Designing a minibinder for an Lrp/AsnC family transcriptional regulator

The target is an Lrp/AsnC family transcriptional regulator from Rhodobacterales.

Target sequence: MLDDIDRRILRLLQADPATAMPELAEATGLTPARATRRVDRLRADRIIQGSHAIIHWPALGYAVSVSLRITLDKAVARAFDEFISAARAVPEVIEIQTFLGRVDVRLSLIARDLSDYQRIYREDVLTLPHIADIEALMTVASVKSDESLPL

Starting binder sequence: SYADLLTEVVNVNGKEYTPKDLKEFLKDMAEDVGDEYKLKEVSVKPLKDDDGESYFEATKRLRRKQ

Modelled complex:
């Protein structure tokens, strides 16, 4: 089971996954070797499953960002499962959240420009199953051309 | 001022849009939603970010026809 030292390690790594091992060891009262062994065990036990970068999408040329608030037809028994499965297949949907209340699902969607958004919306969003209501909050901003984006 | 914000533009792939242009685009786009949905609302709000760059927030609401 996880002890108090393990929980301290997880808090530090959740706050900053790039924390250096000597710093982690100092913050937990362990030697670097002992801290490394604990982190290795937490990874081996699948307590730490990985990390990922959070990307500023406008820097990559996405001028359009949309938050879609969706209410599903709850008379359909498998509405959530079928909707979520279909929504995961849409590449431009970068986040899916489920809720209790009037709004059932919120999708975060990105697009390069208005024409791109129109195509995605018509072909990939409105075709999702079991939608009863959609409300979109859309942000449109200036972006540099792809040739000038730092990568 | 709010009046100045109403004349602001956002450049998207070399094309400049005013709040009126975006509102017209979103209304024209609504004609493409087909028979299953009806358009309930379109609004556009011009804003500035902390760096002074113009952007638009727009709301579009659709409801599935019964």
């Amino acid at each position: 089971m996880l002890d108090d030292i393990d929980r301290r390690i997880l808090r530090l790594l959740q706050a900053d996954p790039a924390t250096a091992m000597p710093e982690l060891a100092e913050a937990t009262g362990l030697t670097p070797a002992r801290a490394t062994r604990r982190v290795d065990r937490l990874r081996a036990d699948r307590i730490i499953q990985g990390s990922h970068a959070i990307i500023h999408w406008p820097a990559l040329g996405y001028a359009v960002s949309v938050s879609l608030r969706i209410t599903l037809d709850k008379a359909v028994a498998r509405a959530f499962d079928e909707f979520i499965s279909a929504a995961r297949a849409v590449p431009e949907v970068i986040e899916i959240q489920t809720f209790l209340g009037r709004v059932d699902v919120r999708l975060s969607l990105i697009a390069r420009d208005l024409s791109d958004y129109q195509r995605i919306y018509r072909e990939d969003v409105l075709t999702l199953p079991h939608i009863a209501d959609i409300e979109a909050l859309m942000t449109v901003a200036s972006v540099k051309s792809d040739e000038s984006l730092p990568l | 001022s709010y009046a100045d914000l109403l004349t602001e533009v956002v450049n998207v792939n070399g094309k400049e849009y005013t709040p009126k242009d975006l509102k017209e685009f979103l209304k024209d786009m609504a004609e493409d939603v087909g028979d299953e949905y009806k358009l309930k609302e379109v609004s556009v709000k011009p804003l500035k970010d902390d760096d002074g760059e113009s952007y638009f927030e727009a709301t579009k609401r659709l409801r599935r026809k019964q």

All structures and binding effects described here are model predictions, and experiments might show something different.

1. The first variant mutates the binder at Y37→F and F56→V, and is expected to be a weaker binder than the starting design, which remains the incumbent. Y37, on the binder's third strand, rests against target L126 and I131, while F56, on the fourth, makes a backbone hydrogen bond to target V140. The variant has no reliable bound model. Losing the hydroxyl at 37 or the aromatic bulk at 56 could be responsible.

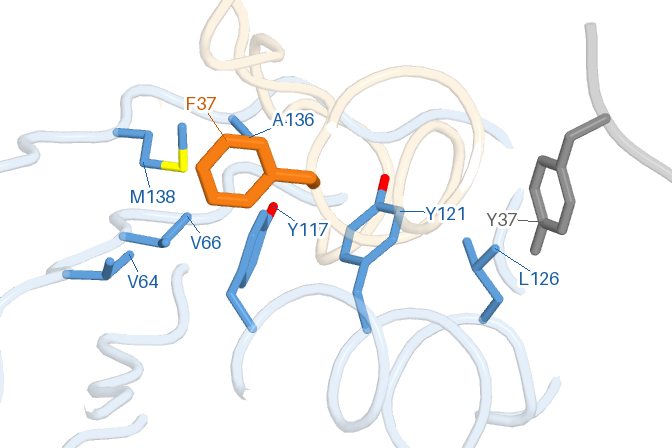
Y37→F near target Y121 and L126, with the variant laid onto the earlier design's pose and the old side chain in gray, the new in orange and target residues in blue. Here and below, any dashes link polar atoms that lie close in one sampled model; the text goes by what most predictions agree on, which may be fewer bonds.

2. With L26→V and E57→F, the expectation is weaker binding, and neither mutation is kept. L26 reaches from the binder's second helix to target M138, whereas E57, on the fourth strand, only grazes target residues 137–139. No dependable pose emerges. Valine is shorter than leucine and less suited to a helix, so it may give up the methionine contact, though the new phenylalanine could equally be at fault.

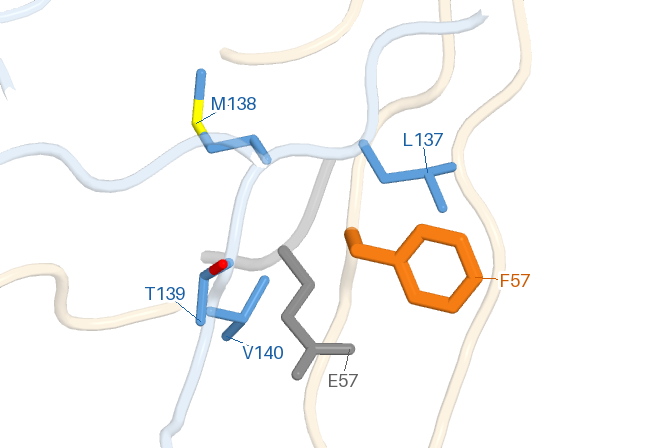
E57→F beside target L137, M138, T139 and V140.

3. R61→F and L62→I, neighbors on the fourth strand, give what is expected to be a weaker binder, so the incumbent stands. R61 forms a salt bridge with target D133, and L62 leans on target Y121 while pairing its backbone with I134. The variant cannot be placed with confidence. Phenylalanine cannot replace the salt bridge, which is a plausible cost, but isoleucine also branches closer to the backbone than leucine and may fit differently.

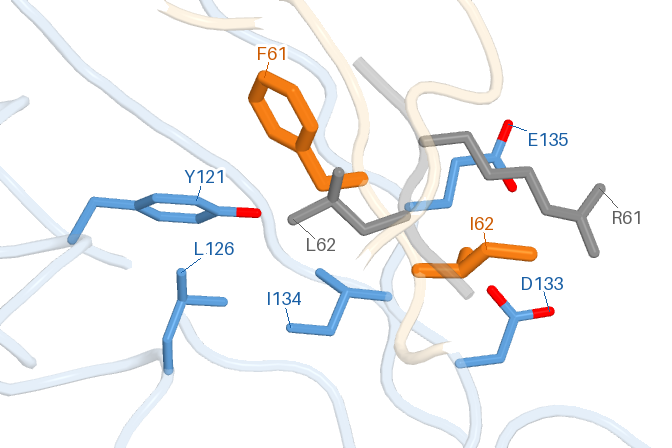
R61→F and L62→I near target Y121, D133 and I134, with the variant laid onto the earlier design's pose.

4. The variant with Y37→W is expected to be a stronger binder and becomes the incumbent. Tryptophan meets the same target residues as tyrosine did, L126 and I131, and its larger ring probably covers these aliphatic side chains more fully. The nearby fourth strand also gains contacts, with binder L62 now touching target L126 and binder R61 lying against target D133. As the only mutation here, tryptophan can take the credit.

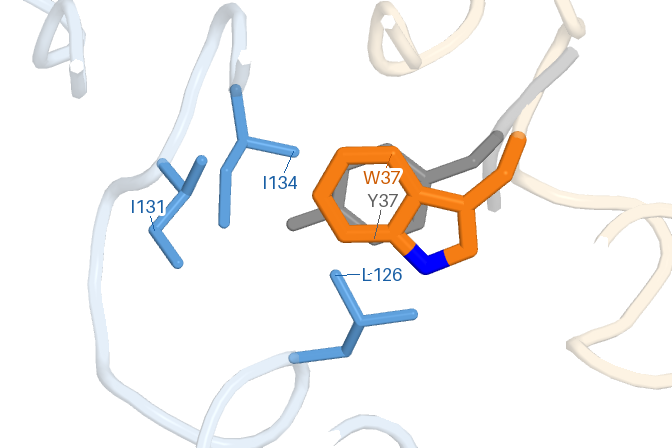
Y37→W with target L126, I131 and I134.

5. Combining V12→Q with T59→Y is expected to make a much weaker binder, and both are dropped. V12, on the first strand, sits against target A63 and D113, while T59, on the fourth, hardly reaches target residues 135–137. There is no trustworthy model of the new complex. A longer, polar glutamine may suit the spot beside the alanine poorly, or tyrosine may crowd the edge of the paired strands.

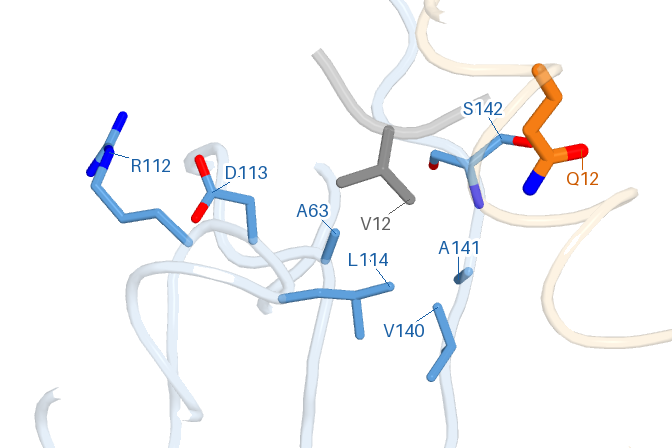
V12→Q near target A63, D113 and L114, with the variant laid onto the earlier design's pose.

6. N13→R and K60→L together yield a design expected to be a much stronger binder, and it takes over as the incumbent. N13, in the loop after the first strand, has only a hydrogen bond to target D113. Arginine forms salt bridges with target D113 and D146, hydrogen bonds to the backbone of G61, R112 and S145, and lies along V143, with which it also pairs main chain to main chain. On the fourth strand, leucine keeps the lysine's contact with target Y121 and its backbone bond to A136. The visible gains are at 13, but removing a charge from beside an aromatic ring could matter too, and this variant cannot divide the credit.

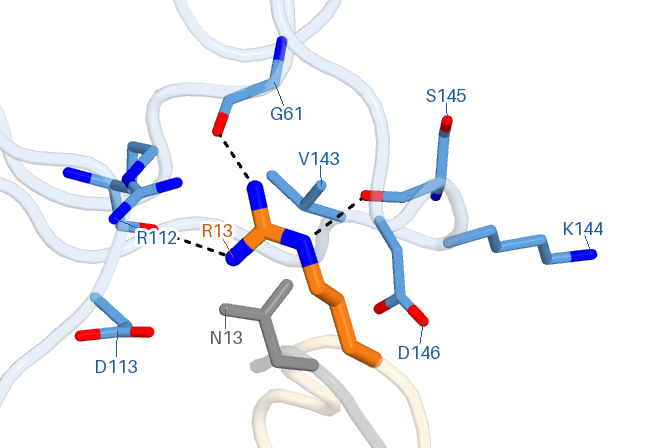
N13→R among target G61, R112, D113, V143, S145 and D146.

7. Next is L60→R, which is expected to be a far weaker binder, so leucine stays. The incumbent's leucine lies against target Y121, with its backbone bonded to A136, and the arginine variant has no convincing pose. Since the earlier designs accommodate lysine here, positive charge alone is an incomplete explanation. More likely, the broad guanidinium group is hard to fit and to solvate in this space.

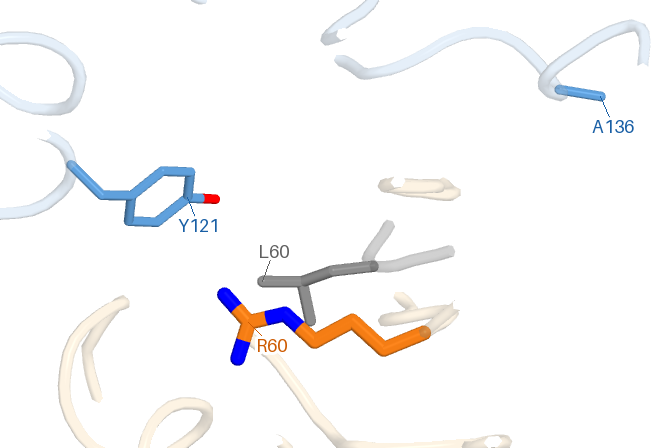
L60→R beside target Y121 and A136.

8. For M29→L with L62→Q, the expectation is a stronger binder, and both mutations enter the incumbent. In the second helix, leucine takes over the methionine's contacts with target Y117, Q118 and Y121, perhaps with less flexibility to lose on binding. At 62, glutamine trades nonpolar contacts with target Y121 and L126 for a hydrogen bond to Y121, and keeps the backbone pairing with I134. Binder V33 also reaches target R122, while binder A58 loses its side-chain contact with target M138. The new hydrogen bond is an attractive explanation, but neither mutation is tested alone.

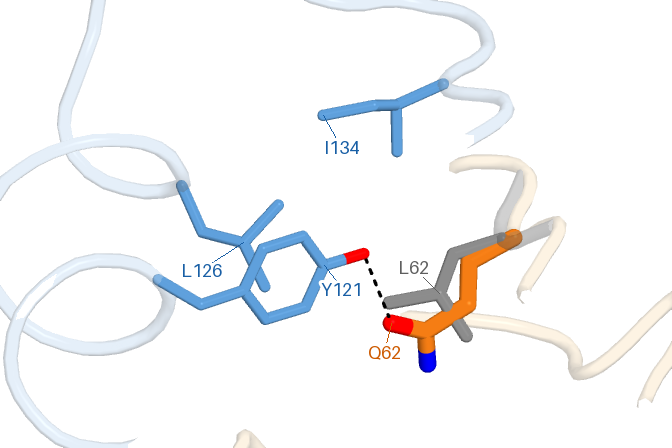
L62→Q with target Y121, L126 and I134.

9. S54→P leaves the expected binding about unchanged and is not adopted. This position on the fourth strand only brushes target S142, whether it holds serine or proline. Proline often disrupts a strand, but here it precedes the stretch that pairs with the target, which may be why it is tolerated.

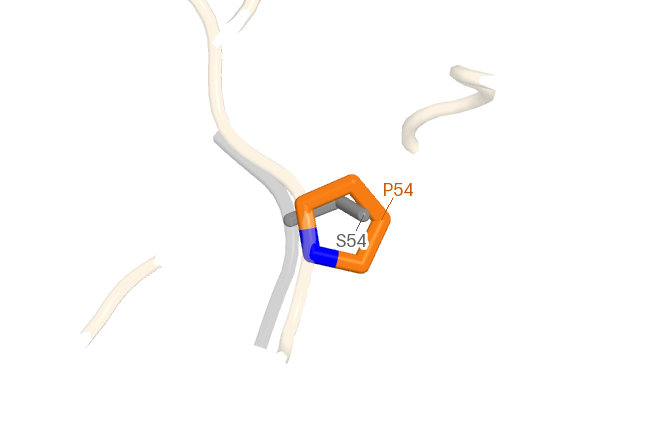
S54→P, with no target residue close enough to be drawn.

10. A variant carrying F25→Y along with S54→P is expected to bind about as well as the incumbent, which is retained. The ring at 25, in the second helix, still lies against target L114 and Q118, and the added hydroxyl hydrogen bonds to the target backbone there. Proline again stays at the margin. Because it was neutral alone, the tyrosine appears neutral too, perhaps because its hydrogen bonding only repays the cost of taking a hydroxyl out of water.

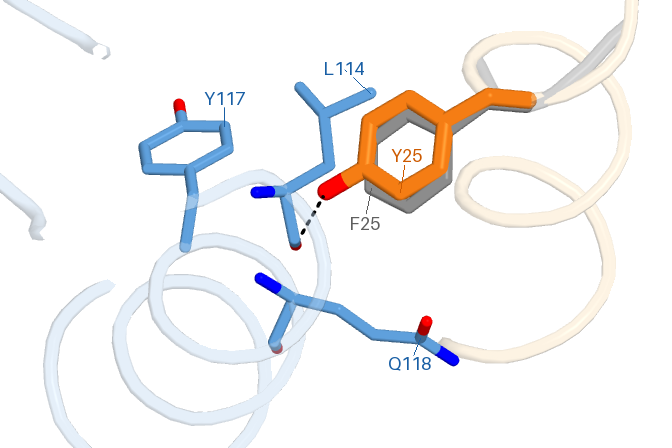
F25→Y against target L114, Y117 and Q118.

11. Y55→W plus L60→F is expected to be a much weaker binder, and the incumbent is unchanged. Both positions are on the fourth strand, where Y55 covers target T139 and A141, and L60 meets target Y121. No reliable complex is predicted. Both side chains grow, and the arginine result makes crowding at 60 a reasonable suspicion, without clearing the tryptophan.

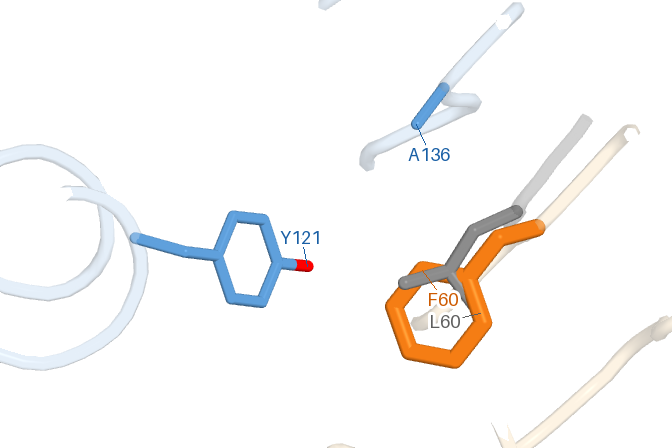
L60→F beside target Y121 and A136.

12. E41→D and T59→I make no appreciable difference to expected binding, and neither is carried forward. E41, on the third strand, puts a negative charge near target E135, and the shorter aspartate has no consistent contact with the target. Isoleucine at 59 gains a nonpolar contact with target L137, which threonine scarcely touched. Both look like sensible chemistry, and the contacts do not explain the lack of benefit.

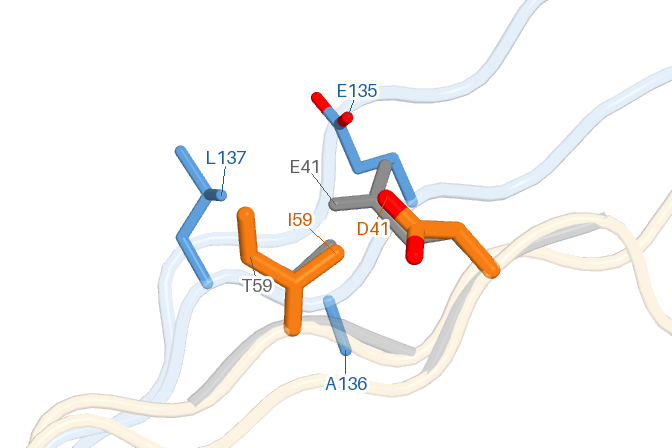
T59→I and E41→D near target E135, A136 and L137.

13. With V10→S and L60→Y, the design is expected to be a far weaker binder and is set aside. V10, on the first strand, contacts target V140, A141 and S142, and serine holds none of them steadily. Tyrosine at 60 keeps the leucine's contacts, hydrogen bonds to target Y117 and presses against A136 and M138, but the whole binder shifts. Binder Y17 and F25 find new contacts, while binder N11 loses its hydrogen bonds to target S142 and V143, and binder V12 leaves target A63. The ring may be levering the binder out of position, or the serine may be releasing the first strand.

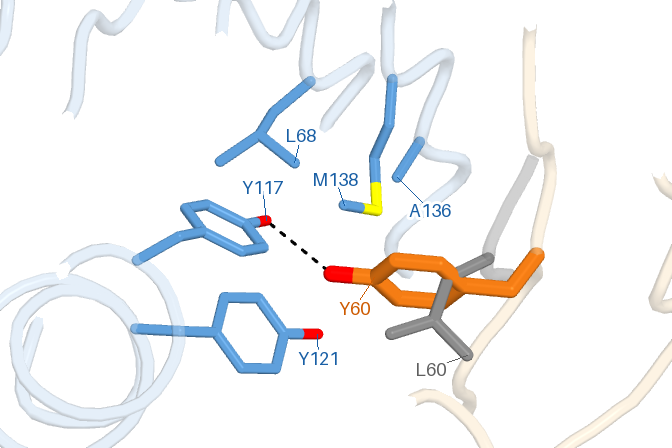
L60→Y among target Y117, Y121, A136 and M138.

14. Binding is expected to be much weaker with D32→R and R61→F, so both are discarded. D32, in the second helix, hydrogen bonds to target Q118 and forms a salt bridge with R122. Binder R61 bridges to target D133 and lies against E135. The variant lacks a credible pose, but its chemistry would remove both salt bridges and put a positive charge opposite target R122. R61→F has now appeared in two variants predicted to bind less well, though never alone.

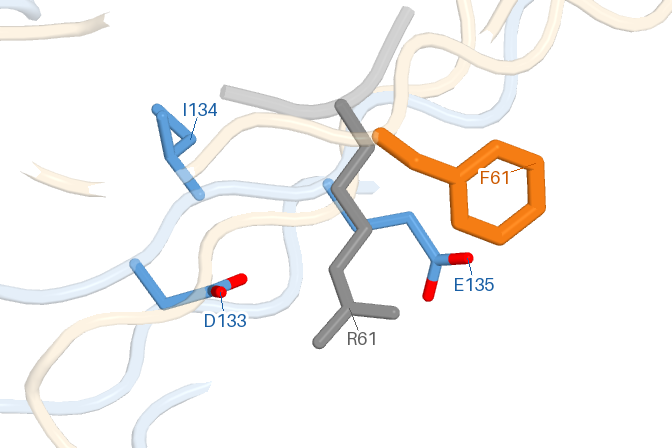
R61→F near target D133, I134 and E135, with the variant laid onto the earlier design's pose.

15. A58→F on its own is expected to give a weaker binder, and alanine is kept. On the fourth strand, phenylalanine preserves the alanine's backbone bond to target M138 and adds side-chain contacts with M138 and V140. The first strand, however, rearranges. Binder V9 now pairs with target V143, binder N11 loses its bonds to target S142 and V143, and binder V12 comes away from target A63. The bulky ring seems to gain its local contacts at the expense of the fit further along.

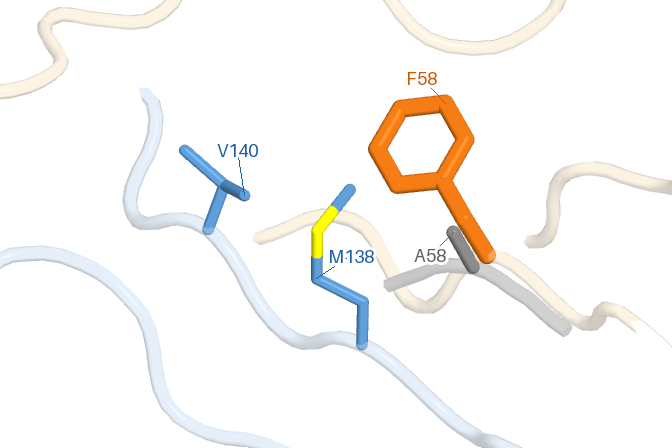
A58→F against target M138 and V140.

16. R13→K is expected to bind about as strongly as the incumbent, which keeps its arginine. Lysine retains the backbone pairing and side-chain contact with target V143 and touches S145. It gives up the salt bridge to target D113 and the hydrogen bonds to G61 and R112, and binder V10 loses contact with target V140 and A141. The arginine's particular bonds therefore look dispensable. The gain in variant 6 may instead come from a long, basic residue lying along target V143, from binder L60, or from both.

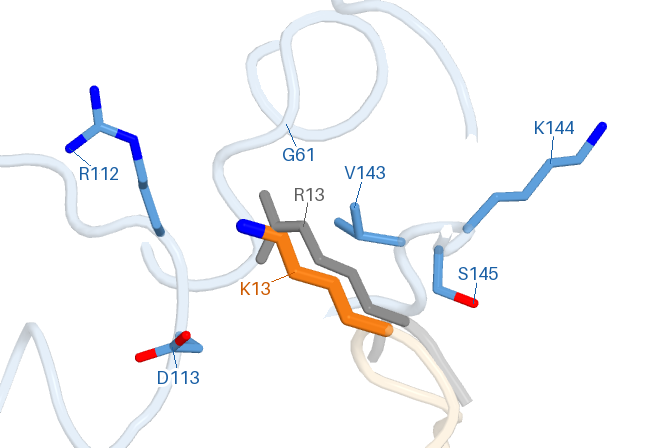
R13→K near target G61, R112, D113, V143 and S145.

The best design overall is variant 8, which carries N13→R, M29→L, Y37→W, K60→L and L62→Q. It has a confidently modelled interface and is expected to be a much stronger binder than the starting design.

Final binder sequence: SYADLLTEVVNVRGKEYTPKDLKEFLKDLAEDVGDEWKLKEVSVKPLKDDDGESYFEATLRQRRKQ

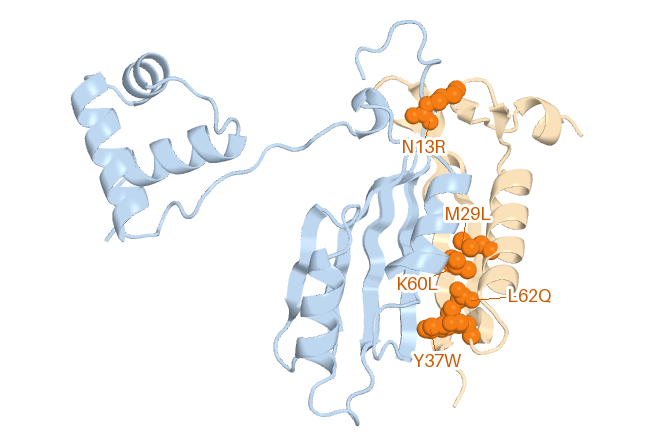
The final complex, with the target in pale blue, the binder in pale orange and the side chains that differ from the start as orange spheres.

For this target, the predictions favor a binder that pairs its backbone along target residues 132–140, through binder positions 56, 58, 60, 62 and 64, and holds target S142 and V143 through positions 11 and 13. Beside that pairing, binder Y17, L22, F25 and L29 cover the target helix from L114 to Y121 with aromatic and aliphatic side chains. Binder L26 meets target M138, and the valines at 10 and 12 help seat the first strand.

The clearest single preference is tryptophan at binder position 37, against target L126 and I131. The best predicted designs also have arginine or lysine at 13, leucine at 29 and 60, and a glutamine at 62 that hydrogen bonds to target Y121, although each gain came from a pair of mutations. They keep complementary charges, with binder D32 facing target R122 and binder R61 and R63 facing target D133.

The predictions disfavor phenylalanine at 58 and arginine at 60 and, less cleanly, aromatic rings at 60 and the loss of the salt bridges at 32 and 61. Proline at 54, tyrosine at 25 and the paired changes at 41 and 59 are tolerated without predicted benefit. An added contact is of little use here if it unsettles the backbone pairing elsewhere.